# Reshaping a minibinder against a Sphingomonas barstar family protein

The target was a barstar family protein from Sphingomonas.

Target sequence: MNAITLDARGWREFRDIYAALLPALGAPDWHGPNLDAVYDALVAGHYRVALPLVVTIRDTASASEAVRAYLPRLVTVFDDARAQYGIDARLVIA

Starting binder: WETIYKAIKEIIESGGDGEMVQLSEDIIKKIIELLKEKLNRKNVDPENRELIEELIEFFENLLKNPKPITVSELKETLKKLKEVL

This is the structural model for those sequences.
């Protein structure tokens, strides 16, 4: 089990999410900061972390409203990759 | 997209910012194909849709009227492509 914890304090824009998430996942340099890029990378196995993977985002109450509204879509991307292709990865908001 | 990203990045790294480069027809066509596929994806970010359409128009015009662009322009274009691909 790979467990990654990200701290949402100070996240004001969507790019702040990806600035933390992508390095933590070992994303390749061509990986864009968008939902579909995350879905594709999960399915194709382009991240450098082993499965099973749990990404926990903590302190989301301290993030901006825009970030808080966006994060559930990212949760859904992980859930969809798991449902459709059995990718044992989840992103949870603690 | 990885292959195209690496090809463009190599072109950028081999030239200075003011140097002129011309993208091959094959690369341009592949970029257009990728961009059009992204428009139909479930997870396309709403704010990216307009940028994708702009990029398609740019590359379609470049395919019709081939011309060199500067390395600086290619860097900016690659940055935009990375945002949506």
């Amino acid at each position: 089990m790979n467990a990654i914890t990200l701290d949402a304090r100070g996240w004001r824009e969507f790019r702040d999410i990806y600035a933390a998430l992508l390095p933590a996942l070992g994303a390749p340099d061509w990986h864009g900061p968008n939902l579909d890029a995350v879905y594709d990378a999960l399915v194709a196995g382009h991240y450098r972390v082993a499965l099973p993977l749990v990404v926990t985002i903590r302190d989301t109450a301290s993030a901006s409203e825009a970030v808080r509204a966006y994060l559930p879509r990212l949760v859904t991307v992980f859930d969809d990759a798991r449902a459709q292709y059995g990718i044992d990865a989840r992103l949870v908001i603690a | 997209w990885e292959t195209i990203y690496k090809a463009i990045k190599e072109i950028i790294e081999s030239g200075g910012d003011g140097e002129m480069v011309q993208l091959s027809e094959d690369i341009i066509k592949k970029i257009i194909e990728l961009l059009k596929e992204k428009l139909n994806r479930k997870n396309v970010d709403p704010e990216n849709r307009e940028l994708i359409e702009e990029l398609i128009e740019f590359f379609e015009n470049l395919l019709k009227n081939p011309k060199p662009i500067t390395v600086s322009e290619l860097k900016e274009t690659l940055k935009k492509l990375k945002e949506v691909l």

All structures and effects below were computed rather than measured, and real binding may differ.

## The target's Asp29–His31 loop and acidic helix

The first variant combined E2Y, K9R and K82F. In the starting binder, Glu2 rested on target Trp30 and Lys9 formed a salt bridge with Asp29. Lys82 hydrogen-bonded to the backbone of target Asp29 and lay against Trp30 and His31. Versus its parent, the best design so far, this variant was predicted to bind worse. It had no reliable pose, though losing the hydrogen-bonding amine at 82 may have contributed.

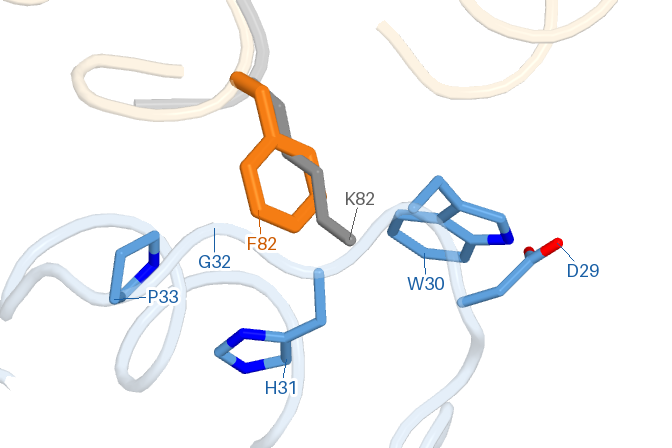
K82F beside target Asp29, Trp30 and His31, with the old side chain gray, the new one orange and target residues blue. In every panel, a dashed line is a polar contact in that particular model; the discussion ignores those that don't recur across predictions.

K9M removed the bridge to target Asp29, while I27T and I69M changed residues with no lasting target contact. For this variant, we'd expect stronger binding than the parent's, and it became the new parent. None of the new residues held a contact, so the interface did not explain the gain, but the bridge was evidently dispensable.

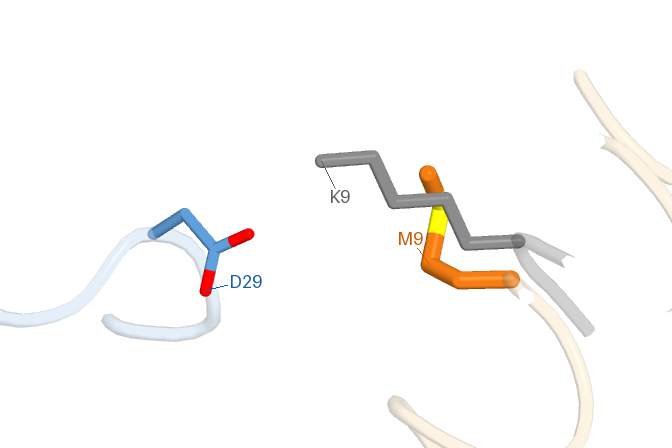
K9M near target Asp29.

E2F and Y5E replaced two residues lying on target Trp30, with Tyr5 also touching Asp29. K38F replaced a lysine bridging target Asp36 and Asp40. The predicted outcome was a large loss of affinity, with no dependable pose. Phenylalanine cannot form salt bridges, and Glu5 may have been repelled by target Asp29.

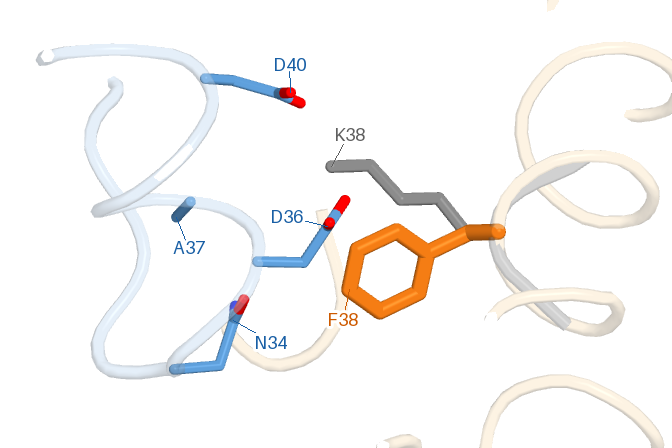
K38F, overlaid on the parent's pose, near target Asn34, Asp36 and Asp40.

## The binder's central loop and its flanking contacts

R41K and N43Y came next. Arg41 bridged target Asp36 and Asp40, and Asn43 touched Leu35 and Asp36. With both swaps in place, predicted binding was about the same as the parent's. Lys41 kept both bridges, and Tyr43 added target Tyr39, Val77 and a hydrogen bond to Asp80. However, binder Lys38 lost target Asp40 and binder Lys82 lost target His31, perhaps cancelling any benefit.

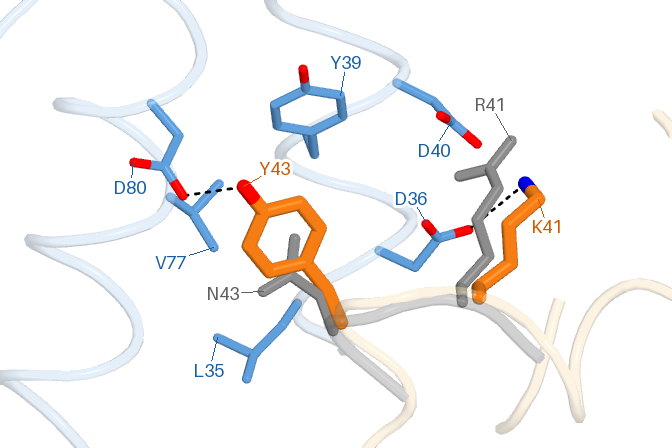
N43Y and R41K among target Leu35, Asp36, Tyr39, Asp40, Val77 and Asp80.

Another variant carried I4L, D45P and L85I. Ile4 had no regular contact, and Leu85 grazed target Asn34 and Ala37. Asp45 sat against target Asn34 and Leu35, hydrogen-bonding to the Leu35 backbone and to Tyr70. Predicted affinity went down, and the pose was uncertain. Proline, lacking a polar side chain and restricting the backbone, was a plausible cause.

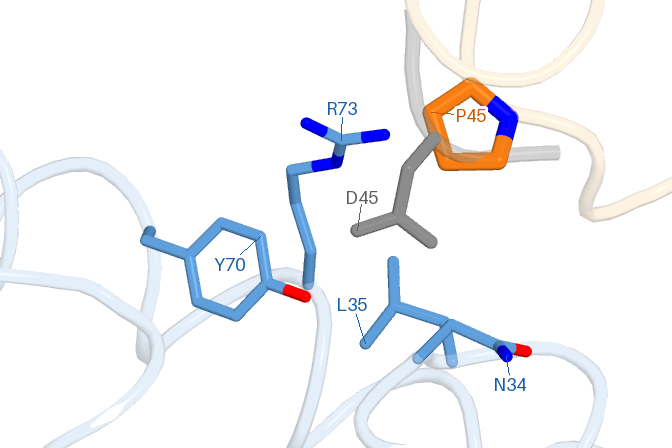
D45P near target Asn34, Leu35 and Tyr70.

K82R altered the lysine on the target's Asp29–His31 loop, and V84Q a valine that brushed target Asn34. Versus the parent, the pair was predicted to bind worse. No trustworthy pose emerged to show which swap mattered, but keeping a positive charge at 82 was not enough in this combination.

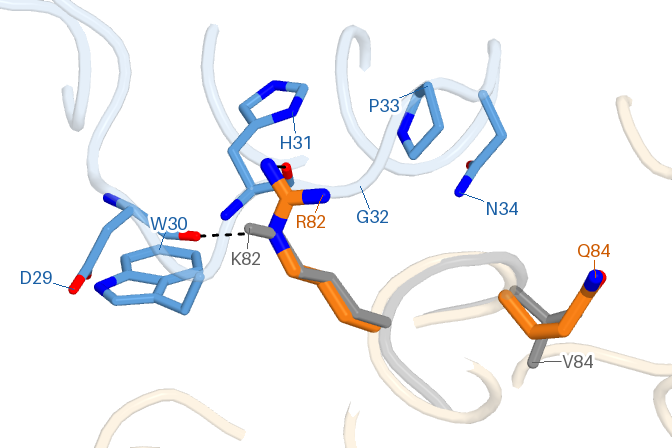
K82R and V84Q along target Asp29 to Asn34.

K42Y, V44E and D45N changed the lysine bridging target Asp80, a valine skimming target Arg73, and the aspartate bonded to target Leu35 and Tyr70. Here we'd expect weaker binding than the parent's. Placement was unclear, but all three swaps altered the loop's charges, which may have upset its pairing with the target.

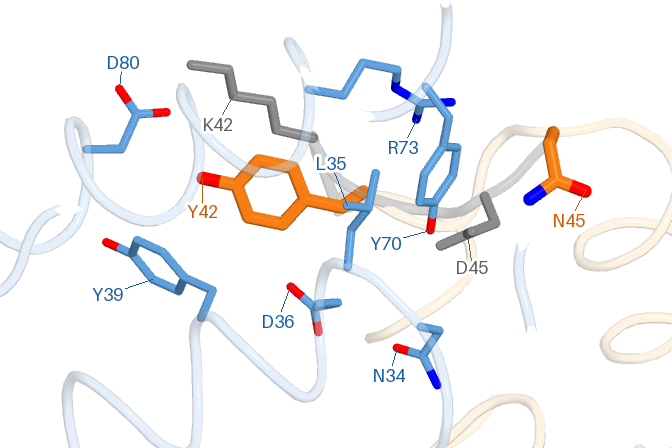
K42Y and D45N, overlaid on the parent's pose, near target Leu35, Tyr70 and Asp80.

E2D alone shortened the side chain resting on target Trp30. The predicted result was a loss of affinity, without a settled pose. Since the charge was unchanged, aspartate may have lacked the reach to cover the ring, or suited the binder's first helix less well.

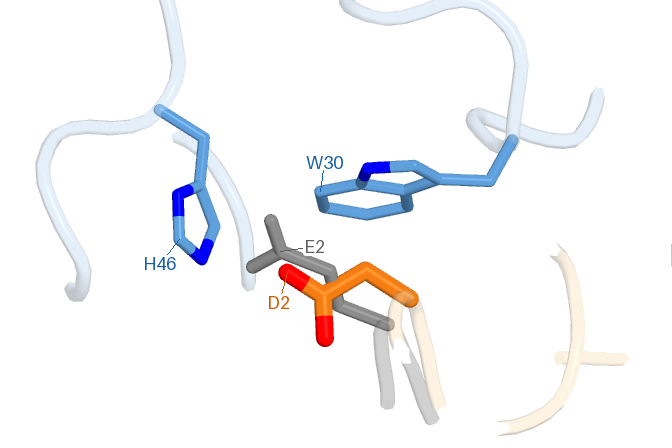
E2D near target Trp30 and His46.

K42H and V84H put histidines in place of the bridge to target Asp80 and the light contact with target Asn34. With these in place, modelled binding was far weaker than the parent's, and the binder could not be placed reliably. Histidine is shorter than lysine and mostly neutral, so it probably could not sustain the bridge.

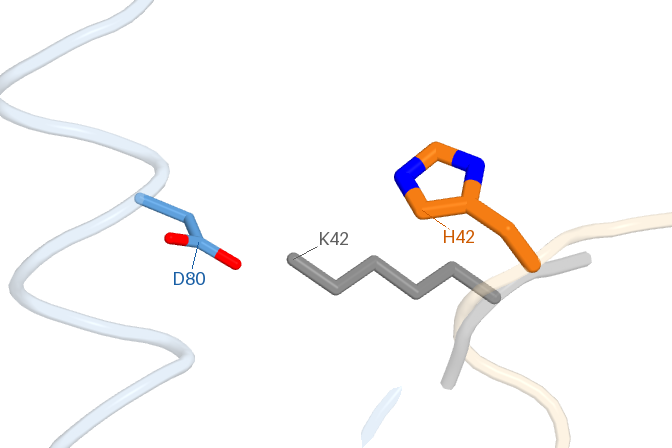
K42H near target Asp80.

R41K was then tried alone, at the residue bridging target Asp36 and Asp40. Predicted affinity stayed about level, and the parent was retained. Both bridges survived, although binder Lys82 again left target His31. Either long, positive side chain seemed to serve at 41.

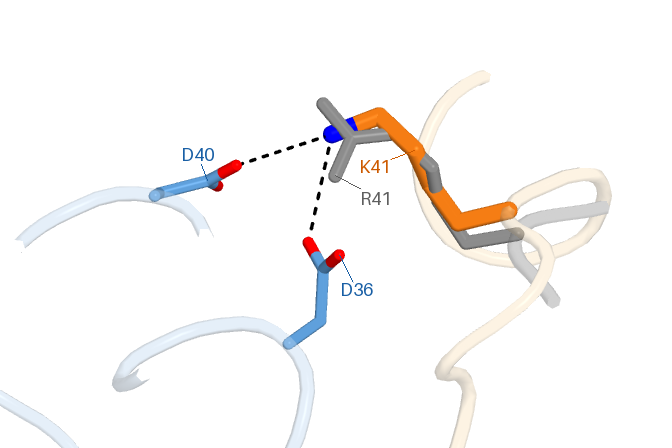
R41K facing target Asp36 and Asp40.

Y5L, V44Q and D45R replaced the ring on target Asp29 and Trp30, the valine near Arg73, and the aspartate bonded to Leu35 and Tyr70. Versus the parent, this variant was predicted to bind far worse. Its pose was unresolved. Arginine cannot accept hydrogen bonds as aspartate does, and might also repel target Arg73.

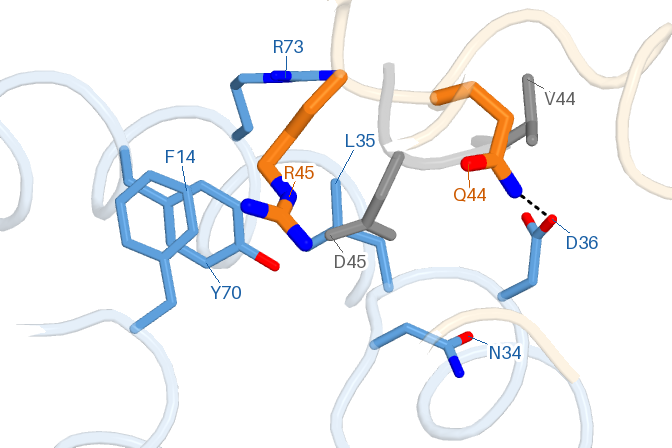
D45R and V44Q near target Leu35, Tyr70 and Arg73.

D45E lengthened that same aspartate, while T27I and M69I restored two starting residues outside the interface. We'd expect binding on par with that of the parent, which was kept. Glu45 preserved both hydrogen bonds and also leaned on target Tyr70, suggesting that the carboxylate mattered more than its length. Binder Glu47 and Lys82 lost touch with target Phe14 and His31, respectively.

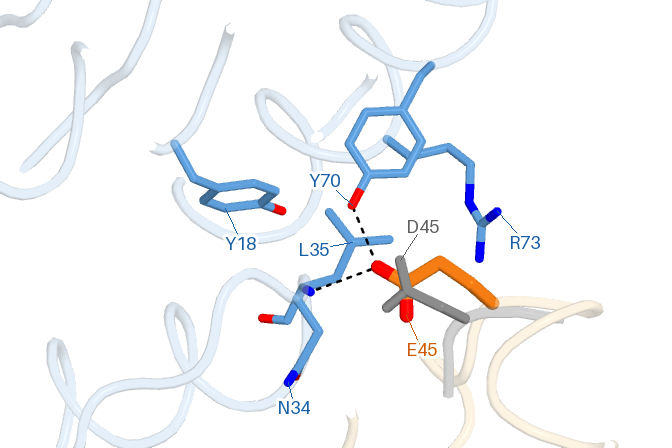
D45E near target Asn34, Leu35 and Tyr70.

N43H alone replaced the asparagine touching target Leu35 and Asp36. The predicted outcome was a large gain of affinity, and this variant became the parent. His43 also reached target Tyr39, Val77 and Asp80, hydrogen-bonding to Asp80 and, backbone to backbone, to Asp36. Tyrosine had reached the same residues without a gain, so the smaller ring may have fitted with less disturbance to its neighbours.

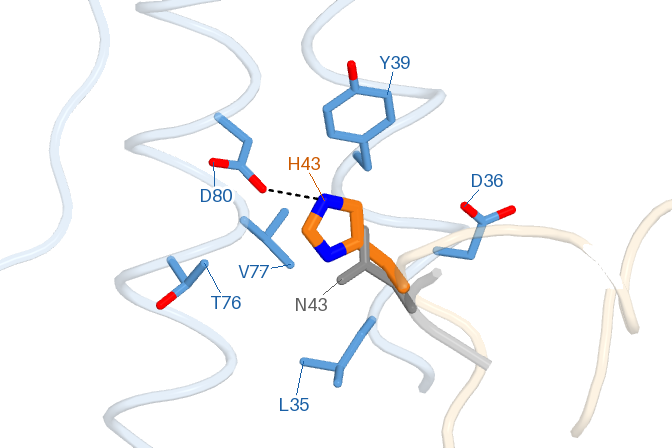
N43H among target Leu35, Asp36, Tyr39, Thr76, Val77 and Asp80.

## The target's charged side chains

K38E and K42V replaced the lysines bridging target Asp36, Asp40 and Asp80, and V84W enlarged the residue brushing target Asn34. With all three in place, predicted binding was far weaker than the parent's. No credible pose remained. Losing two positive charges and adding a negative one probably suited this acidic surface poorly.

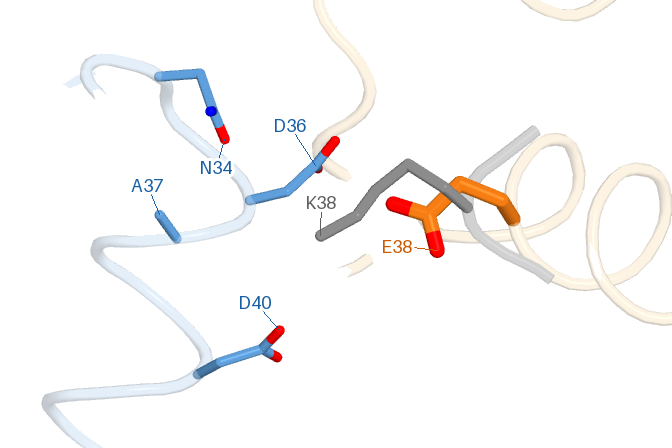
K38E near target Asp36 and Asp40.

E47K reversed the charge of a glutamate that lay on target Phe14 and, in this parent, bridged Arg73. Predicted affinity fell sharply. Lys47 still touched target Phe14, and added Tyr70 and a hydrogen bond to the Pro33 backbone. But its bridge to target Arg73 was gone, as was binder Glu83's to target Arg15. The new contacts apparently could not offset the lost charge pairs.

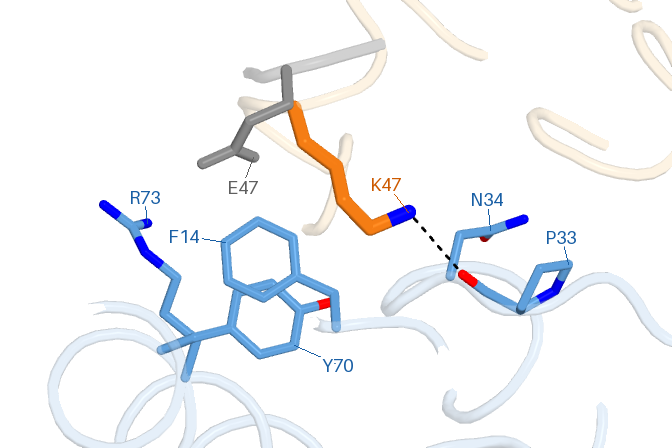
E47K near target Phe14, Pro33, Tyr70 and Arg73.

V44Y replaced a valine now grazing target Asp36, and E83D shortened a glutamate that bridged target Arg15 and bonded through its backbone to Asn34. Versus the parent, the variant was predicted to bind worse. Asp83 kept only the backbone bond. Tyr44 spread over the target patch used by binder His43, from Leu35 to Asp80. Meanwhile binder Lys38 and Arg41 lost their bridges to target Asp36, and binder Asp45 moved close to that like charge. The loop had probably shifted at the expense of its charge pairing.

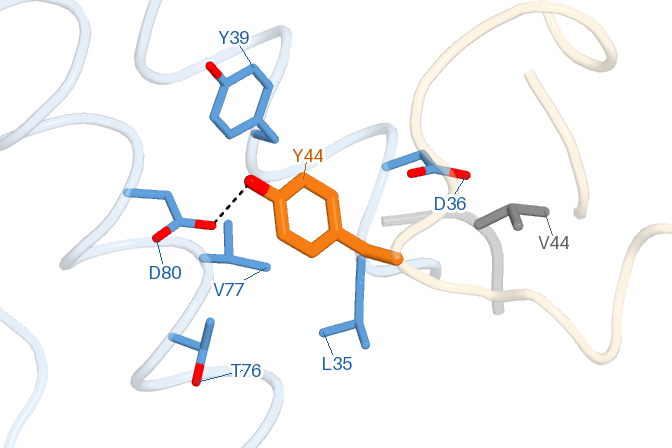
V44Y among target Leu35, Asp36, Tyr39, Val77 and Asp80.

## The binder's two ends

E2H and Y5V changed both helix residues lying on target Trp30, one of which, Tyr5, also touched Asp29. For this variant, we'd expect much weaker binding than the parent's. His2 gained a hydrogen bond to target Trp30, but Val5 no longer reached Asp29. Binder Trp1 also lost its bond to the Trp30 backbone, and binder His43 its packing on target Asp80. Valine's smaller surface and poor helix preference may have loosened this end.

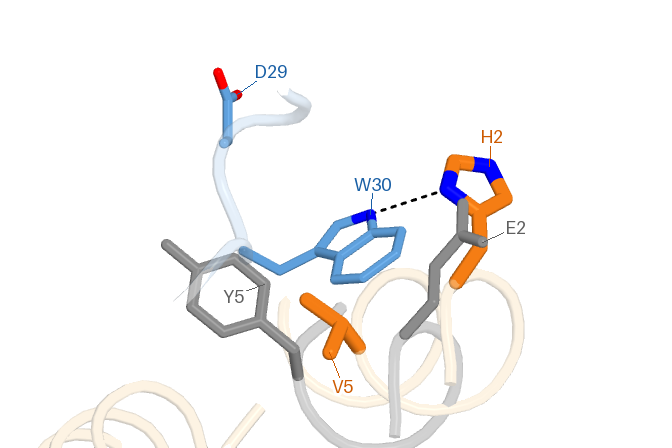
Y5V and E2H beside target Asp29 and Trp30.

V84I and L85A altered two residues in faint contact with target Asn34, and for Leu85 also Ala37. The predicted outcome was lower affinity. Both faint contacts persisted, while binder Trp1 gained packing on target Trp30 and binder Lys38 lost packing on Asp36. These small shifts offered no clear explanation.

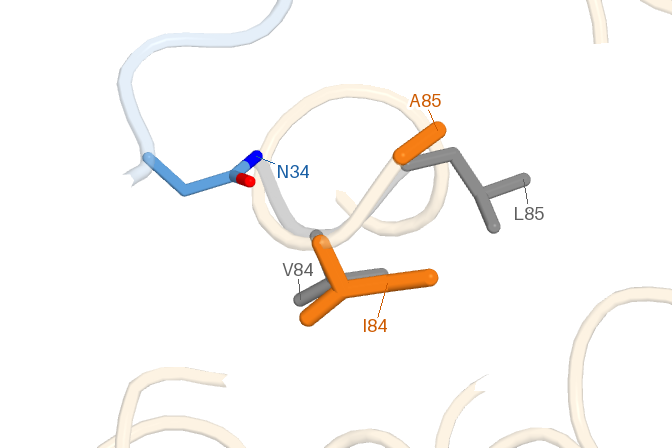
L85A and V84I near target Asn34.

R49I replaced an arginine with no stable target contact, and L85V trimmed the leucine skimming target Asn34 and Ala37. With both in place, predicted binding was stronger than the parent's, and the swaps were kept. Ile49 stayed off the target and Val85 still only skimmed it. Binder Trp1 and Lys38 shifted as in the preceding variant, and binder Glu83 lost its bridge to target Arg15, so the contacts did not account for the gain.

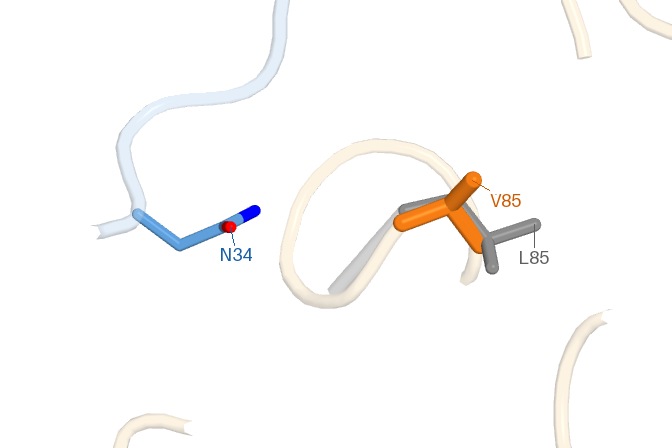
L85V near target Asn34.

## The whole interface

The best design carried K9M, I27T, N43H, R49I, I69M and L85V. It had a confidently modelled interface and was predicted to bind far better than the starting binder.

Final binder: WETIYKAIMEIIESGGDGEMVQLSEDTIKKIIELLKEKLNRKHVDPENIELIEELIEFFENLLKNPKPMTVSELKETLKKLKEVV

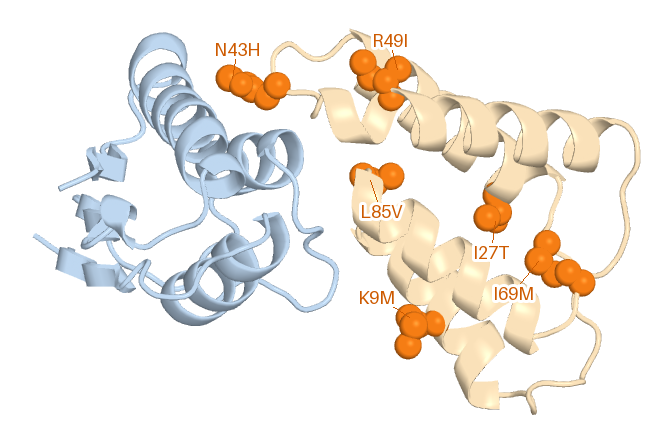
The final complex, with the target pale blue, the binder pale orange and side chains that differ from the start as orange spheres.

The predictions favored a compact, hydrogen-bonding ring at binder position 43, set among target Leu35, Asp36, Tyr39, Thr76, Val77 and Asp80. Histidine there was the only swap shown to help on its own. Around it, they favored positive side chains at binder positions 38 and 41 for target Asp36 and Asp40, with lysine or arginine serving at 41, and lysine at 42 for target Asp80. Acids suited the neighbouring site: aspartate or glutamate at 45 for target Leu35 and Tyr70, and glutamate at 47 near target Phe14 and Arg73.

At the target's Trp30 loop, the predictions favored keeping binder Trp1, Glu2, Tyr5 and Lys82, while position 9 needed no salt bridge. They argued against shortening Glu2 or reversing the charge at 47. Less certainly, since those swaps came in groups, they argued against removing the charges at 38, 42 and 45 or putting a bulky ring at 44. Extra contacts did not raise predicted affinity when existing salt bridges were lost in exchange.